# Fitting a nanobody to an acidic patch on 8-oxo-dGTP diphosphatase

How does a protein grip a surface where carboxylates lie among small hydrophobic side chains? Covering the greasy parts pays, but any acid stripped of its water needs new polar partners. A patch of strand and helix on 8-oxo-dGTP diphosphatase from Gammaproteobacteria poses this problem for a 119-residue nanobody. All structures and outcomes here come from computation, not experiment.

Target sequence: MSDSTTPTVHVAVGVIKNEQGEIFIAKRLNHQHQGGKWEFPGGKVEQGESVTEALIRELKEECNIAVTDCAPLTVVEHQYRDKRVLLDVWWVLSYTGTARQMEGQEFVWADIAQLDAYQFPDANQPIVDCLMDAQSH

Starting nanobody: EVQLVESGGGLVQPGGSLRLSCAASGFNFGNYLMSWVRQAPGKGLEWVATISNLGWLIDYVDSVKGRFTISRDNAKKSLYLQMNSLRAEDTAVYYCARGISRYNLYDYRGQGTLVTVSS

Structure prediction before any mutation:
């Protein structure tokens, strides 16, 4: 019904944990949509790519890490006025390299217990909630 | 605080139908993937069905495919399970569950509603 002309954007999203159990997040550039809010690294799944291939490619490009193992975490769907976005969220279980932001964004390793101190776009809030709830269980 | 309250269980004959409901409160229901899980007497929990936050992705355990339909109404903060062609092995307490994936057995669930399928 409704969406044959409305594109669905499939986005691979990586939740990267360091040895201290902190989560890698980056601040969106001020001129971008939702500028100044925080985000998890990732990007669009391109034609002919699986979501894990996109995750590996995007995290090498954005964070300078080589993902060696990953597992699904959750899916978050968000309907914008003129497009549909599917956030396909994955744990990065292991990687090589030293993570750093490669695109000029401010980044931090955030304590999961303090993720609520960061502002995220509404579509990312279920990811934050899932991480904080798992910590309290 | 997160609350999930199931209803709609009862006694039904084999081949019959029931519709389970779950009323959610204390969280932004429309942002979360939701599941039904069940526990037969003396058994462990079994995942039954999952629906993503806007309903674009739906999955079922093989034993209920074609008989059960999961749905949600985000405006009413409600999750549903339509159960048709019920069998004795469907007898269980059914729980509404919020999770971080289709493996949401480690997140919040309600108190459950008993479904008994018996002659």
């Amino acid at each position: 019904m409704s969406d044959s002309t409305t594109p669905t954007v499939h986005v691979a999203v990586g939740v990267i944990k360091n040895e201290q159990g902190e989560i890698f997040i980056a601040k969106r550039l001020n001129h971008q949509h939702q500028g100044g809010k925080w985000e998890f690294p990732g990007g669009k799944v391109e034609q002919g790519e699986s979501v894990t291939e996109a995750l590996i490619r995007e995290l090498k490009e954005e964070c300078n890490i080589a993902v060696t193992d990953c597992a699904p975490l959750t899916v978050v769907e968000h309907q914008y006025r003129d497009k549909r976005v599917l956030l396909d969220v994955w744990w990065v279980l292991s990687y090589t390299g030293t993570a750093r932001q490669m695109e000029g964004q401010e980044f931090v390793w955030a304590d999961i217990a303090q993720l609520d101190a960061y502002q995220f776009p509404d579509a990312n809030q279920p990811i934050v909630d899932c991480l904080m709830d798992a910590q309290s269980h | 605080e997160v609350q999930l309250v199931e209803s709609g269980g009862g006694l039904v004959q084999p081949g019959g139908s029931l519709r389970l409901s779950c009323a959610a409160s204390g969280f932004n229901f429309g942002n979360y993937l939701m599941s039904w899980v069940r526990q037969a007497p003396g058994k462990g929990l079994e995942w039954v069905a999952t629906i993503s936050n806007l309903g674009w992705l739906i999955d079922y355990v093989d034993s209920v495919k074609g008989r059960f339909t999961i749905s949600r109404d985000n405006a009413k903060k409600s999750l549903y399970l339509q159960m048709n062609s019920l069998r004795a092995e469907d007898t269980a307490v059914y729980y509404c569950a919020r999770g971080i994936s289709r493996y949401n057995l480690y997140d919040y669930r309600g108190q459950g509603t008993l479904v008994t399928v018996s002659s």

Residues are numbered sequentially along each chain, not by an antibody scheme. At the start, the binder's CDR2 loop gathers around target Glu77 on a strand, CDR1 meets target Pro126 and Asp129 on a helix, and Arg98 of CDR3 forms a salt bridge with target Asp133.

## Round 1: N31W/N53V

Would the N31W/N53V variant be preferred over the starting design for engaging the target?

No, the starting design is predicted to bind far better. There, binder Asn31 rests against target Pro126, and binder Asn53 hydrogen-bonds to the backbone of target Glu77. Valine's side chain cannot make that bond, but the variant has no reliable pose, and either mutation could be responsible.

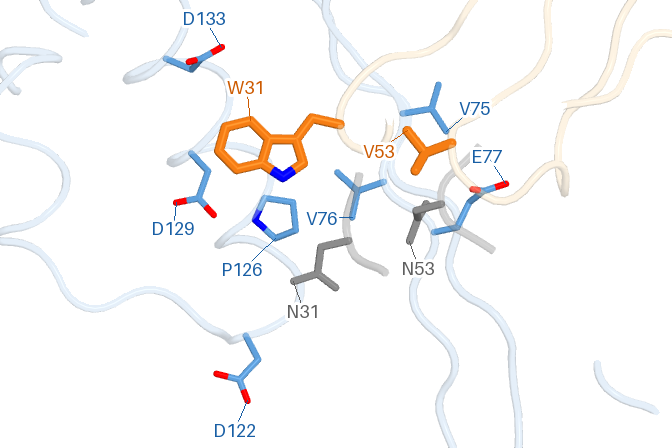
N31W and N53V near target Glu77, Pro126 and Asp129, with old side chains gray, new ones orange and target residues blue. Dashes in these pictures mark polar contacts in a single prediction; the text counts only contacts that most of the models share.

## Round 2: N53K/W56F

If N53K/W56F were the only difference from the starting design, would binding remain the same?

No, it is predicted to decrease sharply. A long cation replaces binder Asn53's compact amide, while a smaller ring replaces binder Trp56, which lies against target Glu77 and Arg84. The variant cannot be placed with confidence, so extra positive charge near an acid is apparently not enough.

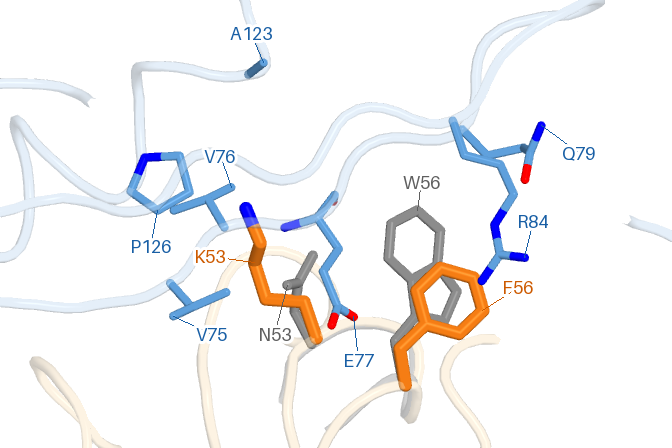
N53K and W56F, laid onto the earlier pose, with target Val76, Glu77 and Arg84.

## Round 3: L54I

So if I introduce L54I, does binding go down?

Yes, predicted binding drops steeply. Binder Leu54 contacts target Glu77 and His78, and its backbone hydrogen-bonds to that glutamate. Isoleucine is just as greasy but branches closer to the backbone, which may distort the loop, though no dependable pose confirms this.

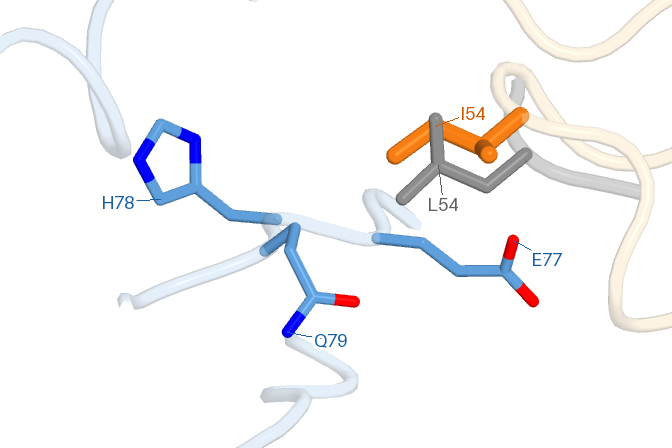
L54I beside target Glu77, His78 and Gln79.

## Round 4: L57Y

Can you tell me whether L57Y improves or worsens binding to the target?

It worsens predicted binding, though less drastically than the preceding mutations. Binder Leu57 makes a hydrophobic contact with target Leu86. Tyrosine's placement is uncertain, but its longer, rigid, polar-tipped side chain may suit that spot less well.

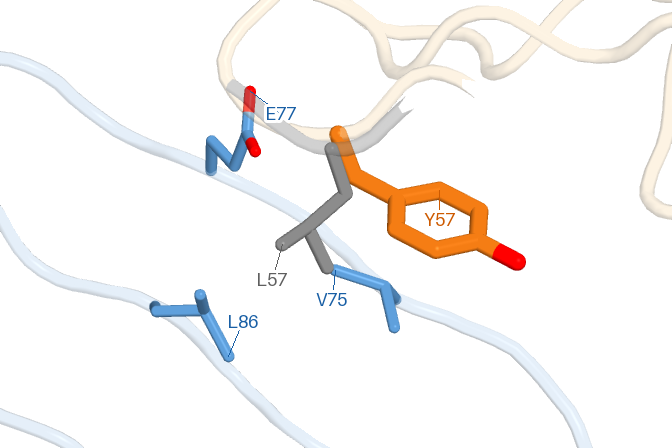
L57Y with target Val75, Glu77 and Leu86.

## Round 5: L54N

Would the L54N variant engage the target better than the starting design?

No, the starting design binds far better in the model. Asparagine is close to leucine in shape but polar, and it yields no convincing pose. Together with round 3, this suggests that binder Leu54 needs both its shape and its hydrophobicity against target Glu77 and His78.

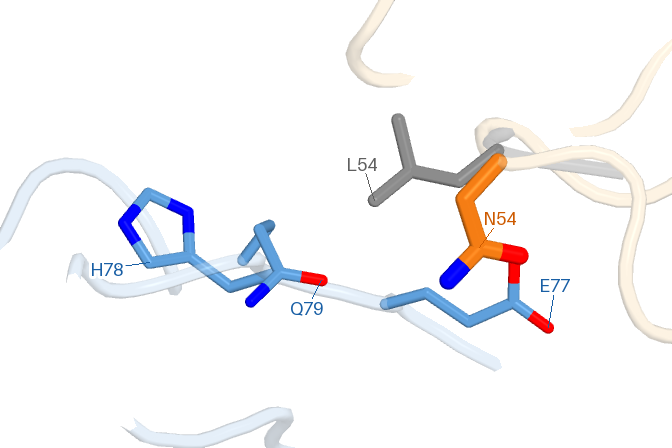
L54N, overlaid on the earlier pose, near target Glu77 and His78.

## Round 6: L54K/W56F

With L54K/W56F as the only difference, would binding stay the same?

No, a large decrease is expected. Binder Leu54 and Trp56 together cover target Glu77, His78 and Arg84. Lysine could in principle pair with the glutamate, but no trustworthy pose emerges, and the two mutations' effects cannot be separated.

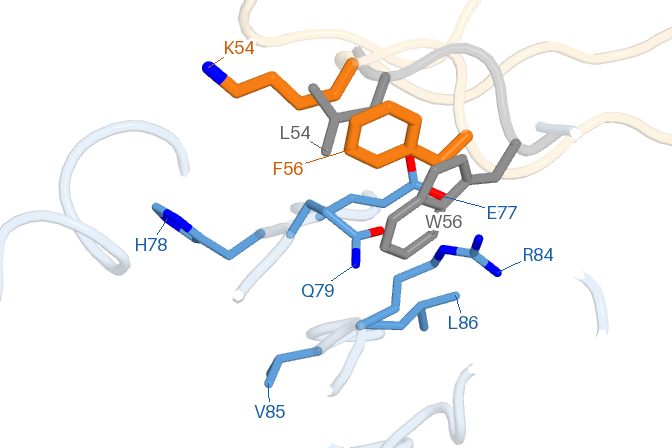
L54K and W56F with target Glu77, His78 and Arg84.

## Round 7: N53I/I100A

If I introduce N53I/I100A, does binding go down?

Yes, computed binding drops a long way, leaving the pose unresolved. Binder Ile100 has no steady target contact, whereas binder Asn53 bonds to the backbone of target Glu77. Losing that amide is the likelier cause, although it is not tested alone.

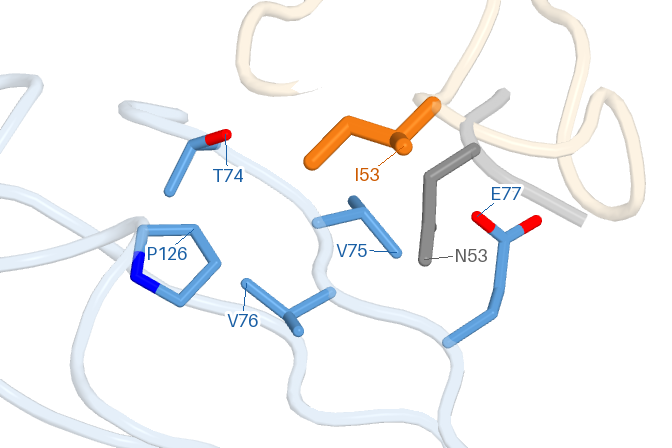
N53I near target Val75, Val76 and Glu77.

## Round 8: I100R/Y103E

Does I100R/Y103E improve or worsen binding to the target?

It improves predicted binding, and both mutations are carried forward. Neither Ile100 nor Tyr103 of the binder touches the target consistently, but their replacements both reach target Pro72. CDR3 seems to gain a foothold through packing, since neither new charge forms a salt bridge. Which mutation matters more is unresolved.

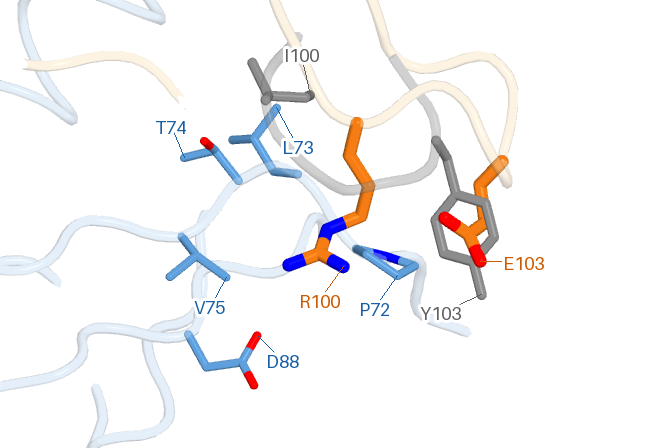
I100R and Y103E, with the old binder laid onto the new pose, near target Pro72, Leu73 and Thr74.

## Round 9: N31Y

Would the N31Y variant be preferred over the best design so far?

Yes, it is predicted to bind better, and the mutation is kept. Binder Asn31 touches only target Pro126, while tyrosine spreads across target Gln125, Pro126 and Asp129. The broad ring probably covers this helix more fully. Elsewhere, binder Asn28 gains a hydrogen bond to target Asp129, and binder Leu33 meets target Thr74.

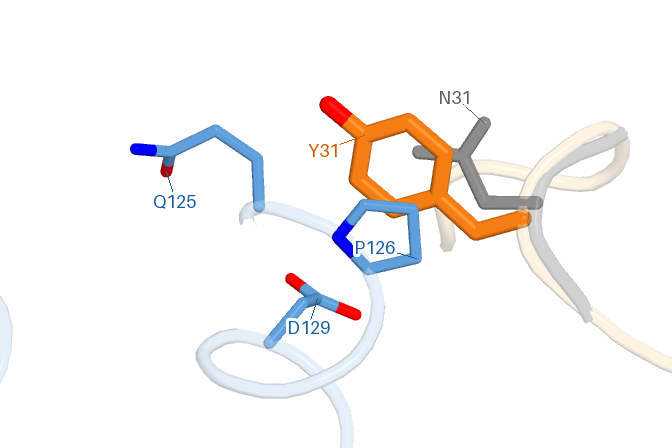
N31Y with target Gln125, Pro126 and Asp129.

## Round 10: R100S

If R100S were the only difference from the best design so far, would binding remain the same?

No, it is predicted to increase, so Ser100 joins Tyr31 and Glu103 in the binder. By now binder Arg100 only grazes target Pro72 and Val75, and serine makes no lasting contact. Binder Leu33 also leaves target Thr74, and binder Asn53 leaves target Val76. These contacts do not explain the gain; perhaps shedding a bulky, little-used side chain helps.

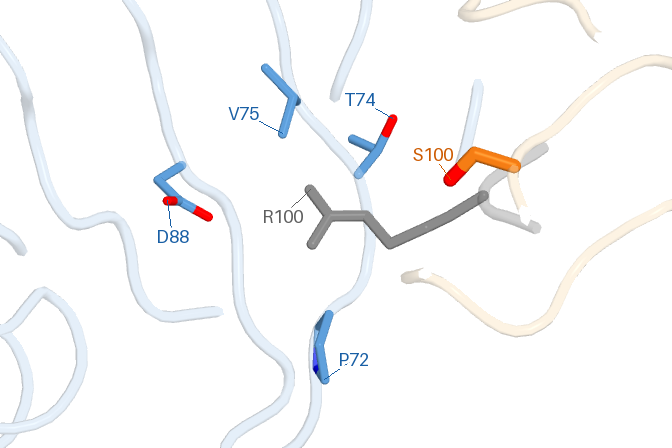
R100S near target Pro72, Thr74 and Val75.

## Round 11: Y31H

So if I introduce Y31H, does binding go down?

Yes, it drops heavily in the prediction. Histidine still lies against target Gln125 and Pro126, and trades packing with target Asp129 for a hydrogen bond. Binder Tyr32, however, loses both its bond and its packing with that aspartate and bonds to target Asp133 instead. The new hydrogen bonds apparently fail to repay what is lost.

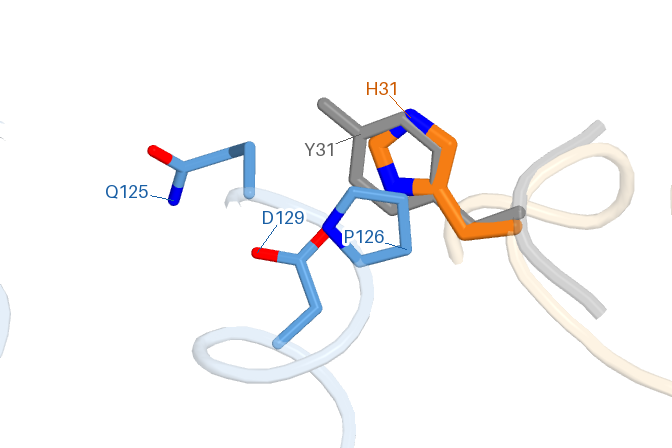
Y31H beside target Gln125, Pro126 and Asp129.

## Round 12: G55R/R98F

Can you tell me whether G55R/R98F improves or worsens binding?

It greatly worsens modelled binding, and no clear pose remains. In the best design so far, binder Gly55 hydrogen-bonds through its backbone to target Glu77, and binder Arg98 pairs with target Asp133. Phenylalanine cannot keep that salt bridge, and the new arginine may crowd CDR2; either could account for the loss.

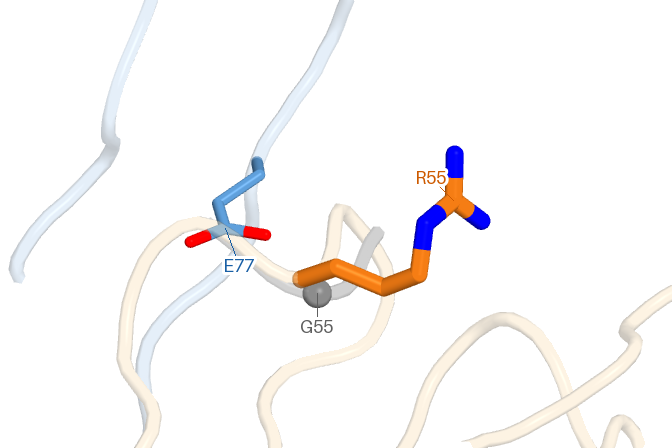
G55R, placed on the earlier pose, beside target Glu77.

## Round 13: G55Y

Would the G55Y variant be favored over the best design so far?

No, the existing design is expected to bind far better. This time binder Gly55 changes alone, and the pose is again uncertain. Glycine allows backbone angles that other residues resist, which may be what lets this turn bond to target Glu77.

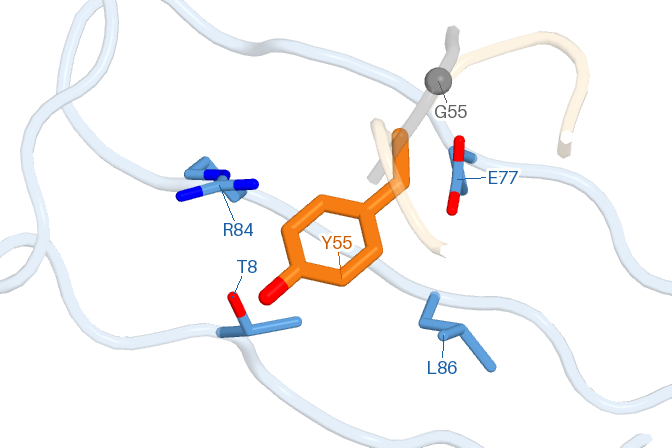
G55Y, laid onto the earlier pose, with target Glu77, Arg84 and Leu86.

## Round 14: N28H/L54N

If only N28H/L54N were changed, would binding hold steady?

No, the model shows a large decrease and no settled pose. The mutations alter binder Asn28, which bonds to target Asp129, and binder Leu54, which lies against target Glu77 and His78. L54N is damaging alone in round 5, so this says little about the histidine.

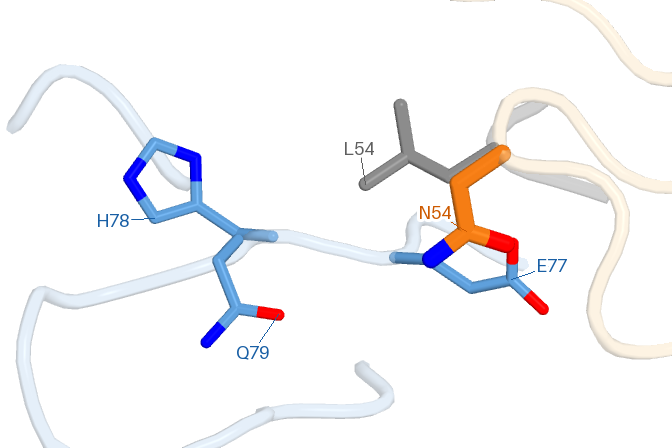
L54N, superimposed on the earlier pose, with target Glu77, His78 and Gln79.

## Round 15: W56Y/E103V

If I introduce W56Y/E103V, does binding fall?

Yes, predicted binding falls sharply. Binder Trp56 now spans target Glu77, His78, Gln79 and Arg84, while binder Glu103 runs along target Pro72, Leu73 and Thr74. Both replacements are smaller and may cover less, but the pose is unreliable and neither can be singled out.

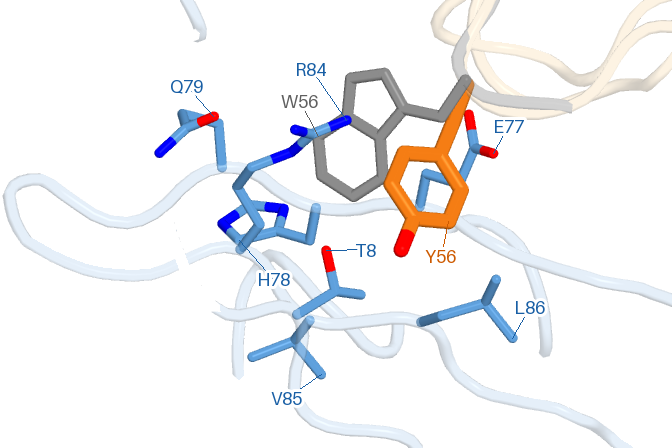
W56Y, overlaid on the earlier pose, near target Glu77, Gln79 and Arg84.

## Round 16: W56K

Does W56K improve or worsen binding to the target?

It severely worsens computed binding, and the variant finds no convincing placement. Lysine lacks the flat face that binder Trp56 spreads over the target's strands. Its charge might attract target Glu77, but could also be repelled by target Arg84.

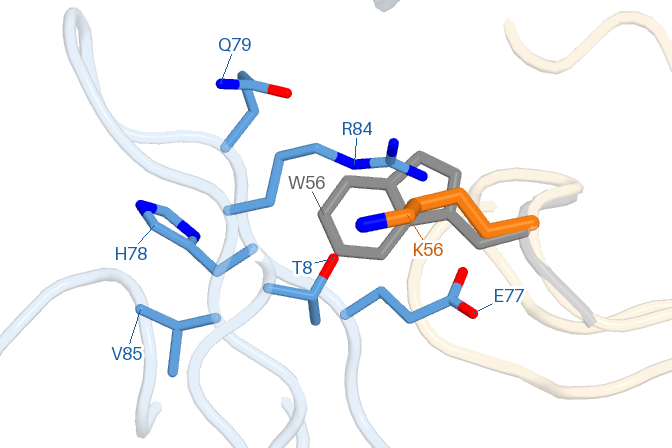
W56K, placed on the earlier pose, with target Glu77, His78 and Arg84.

## Round 17: Y31F

Would the Y31F variant be preferred over the best design so far?

No, the tyrosine design is predicted to bind far better. Without its hydroxyl, the ring keeps target Pro126 but loses target Gln125 and Asp129. Binder Asn28 also loses its bond to target Asp129, and binder Leu54 its contact with target His78. The hydroxyl may help seat the binder, although no hydrogen bond from it to the target appears.

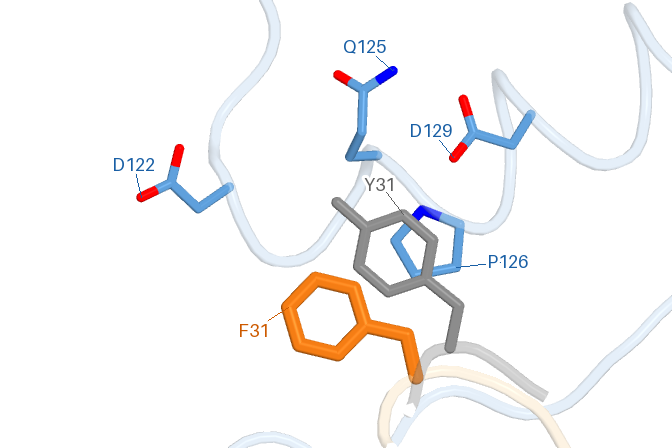
Y31F near target Gln125, Pro126 and Asp129.

## Which design comes out best?

The round 10 design, carrying N31Y/I100S/Y103E relative to the start, is best overall. It is predicted to bind far better than the starting nanobody, with a confidently modelled interface.

Final sequence: EVQLVESGGGLVQPGGSLRLSCAASGFNFGYYLMSWVRQAPGKGLEWVATISNLGWLIDYVDSVKGRFTISRDNAKKSLYLQMNSLRAEDTAVYYCARGSSRENLYDYRGQGTLVTVSS

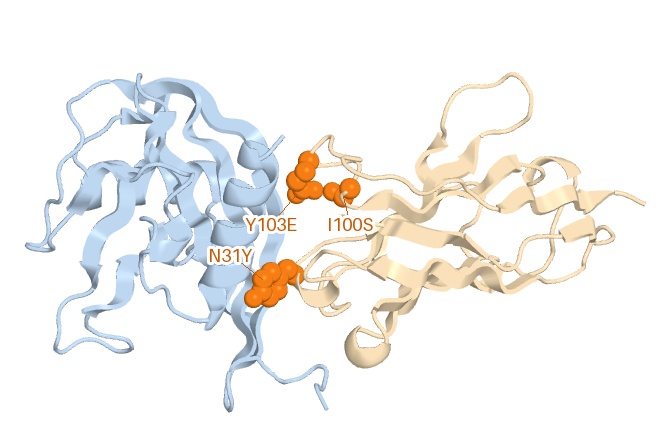
The whole final complex, with the target pale blue, the binder pale orange and side chains that differ from the start as orange spheres.

## What does this target want from a binder?

The predictions favor surrounding target Glu77 with neutral hydrogen-bonding groups. Binder Ser52 and the backbone of residues 54 to 57 bond to it, while binder Asn53 holds its backbone. This loop does best with Leu54's hydrophobic shape, Gly55's lack of a side chain, Trp56's broad ring and Leu57's aliphatic contact. Support for Asn53 is less direct, since it changes only in pairs.

On the target's helix, they favor a hydroxyl-bearing aromatic ring at binder position 31, where tyrosine beats asparagine, histidine and phenylalanine. Binder Asn28 and Tyr32 supply hydrogen bonds to target Asp129 alongside it.

In CDR3, the favored design has a small serine at position 100 and Glu103 lying along target Pro72 to Thr74. Binder Arg98 and Arg102 form salt bridges with target Asp133 and Asp88 respectively, and binder Tyr108 bonds to target His137, although none of these contacts is tested in isolation.

Above all, the predictions argue against disturbing CDR2. Every variant that alters it fares worse, including those that add positive charge near target Glu77 and even the swap of leucine for isoleucine.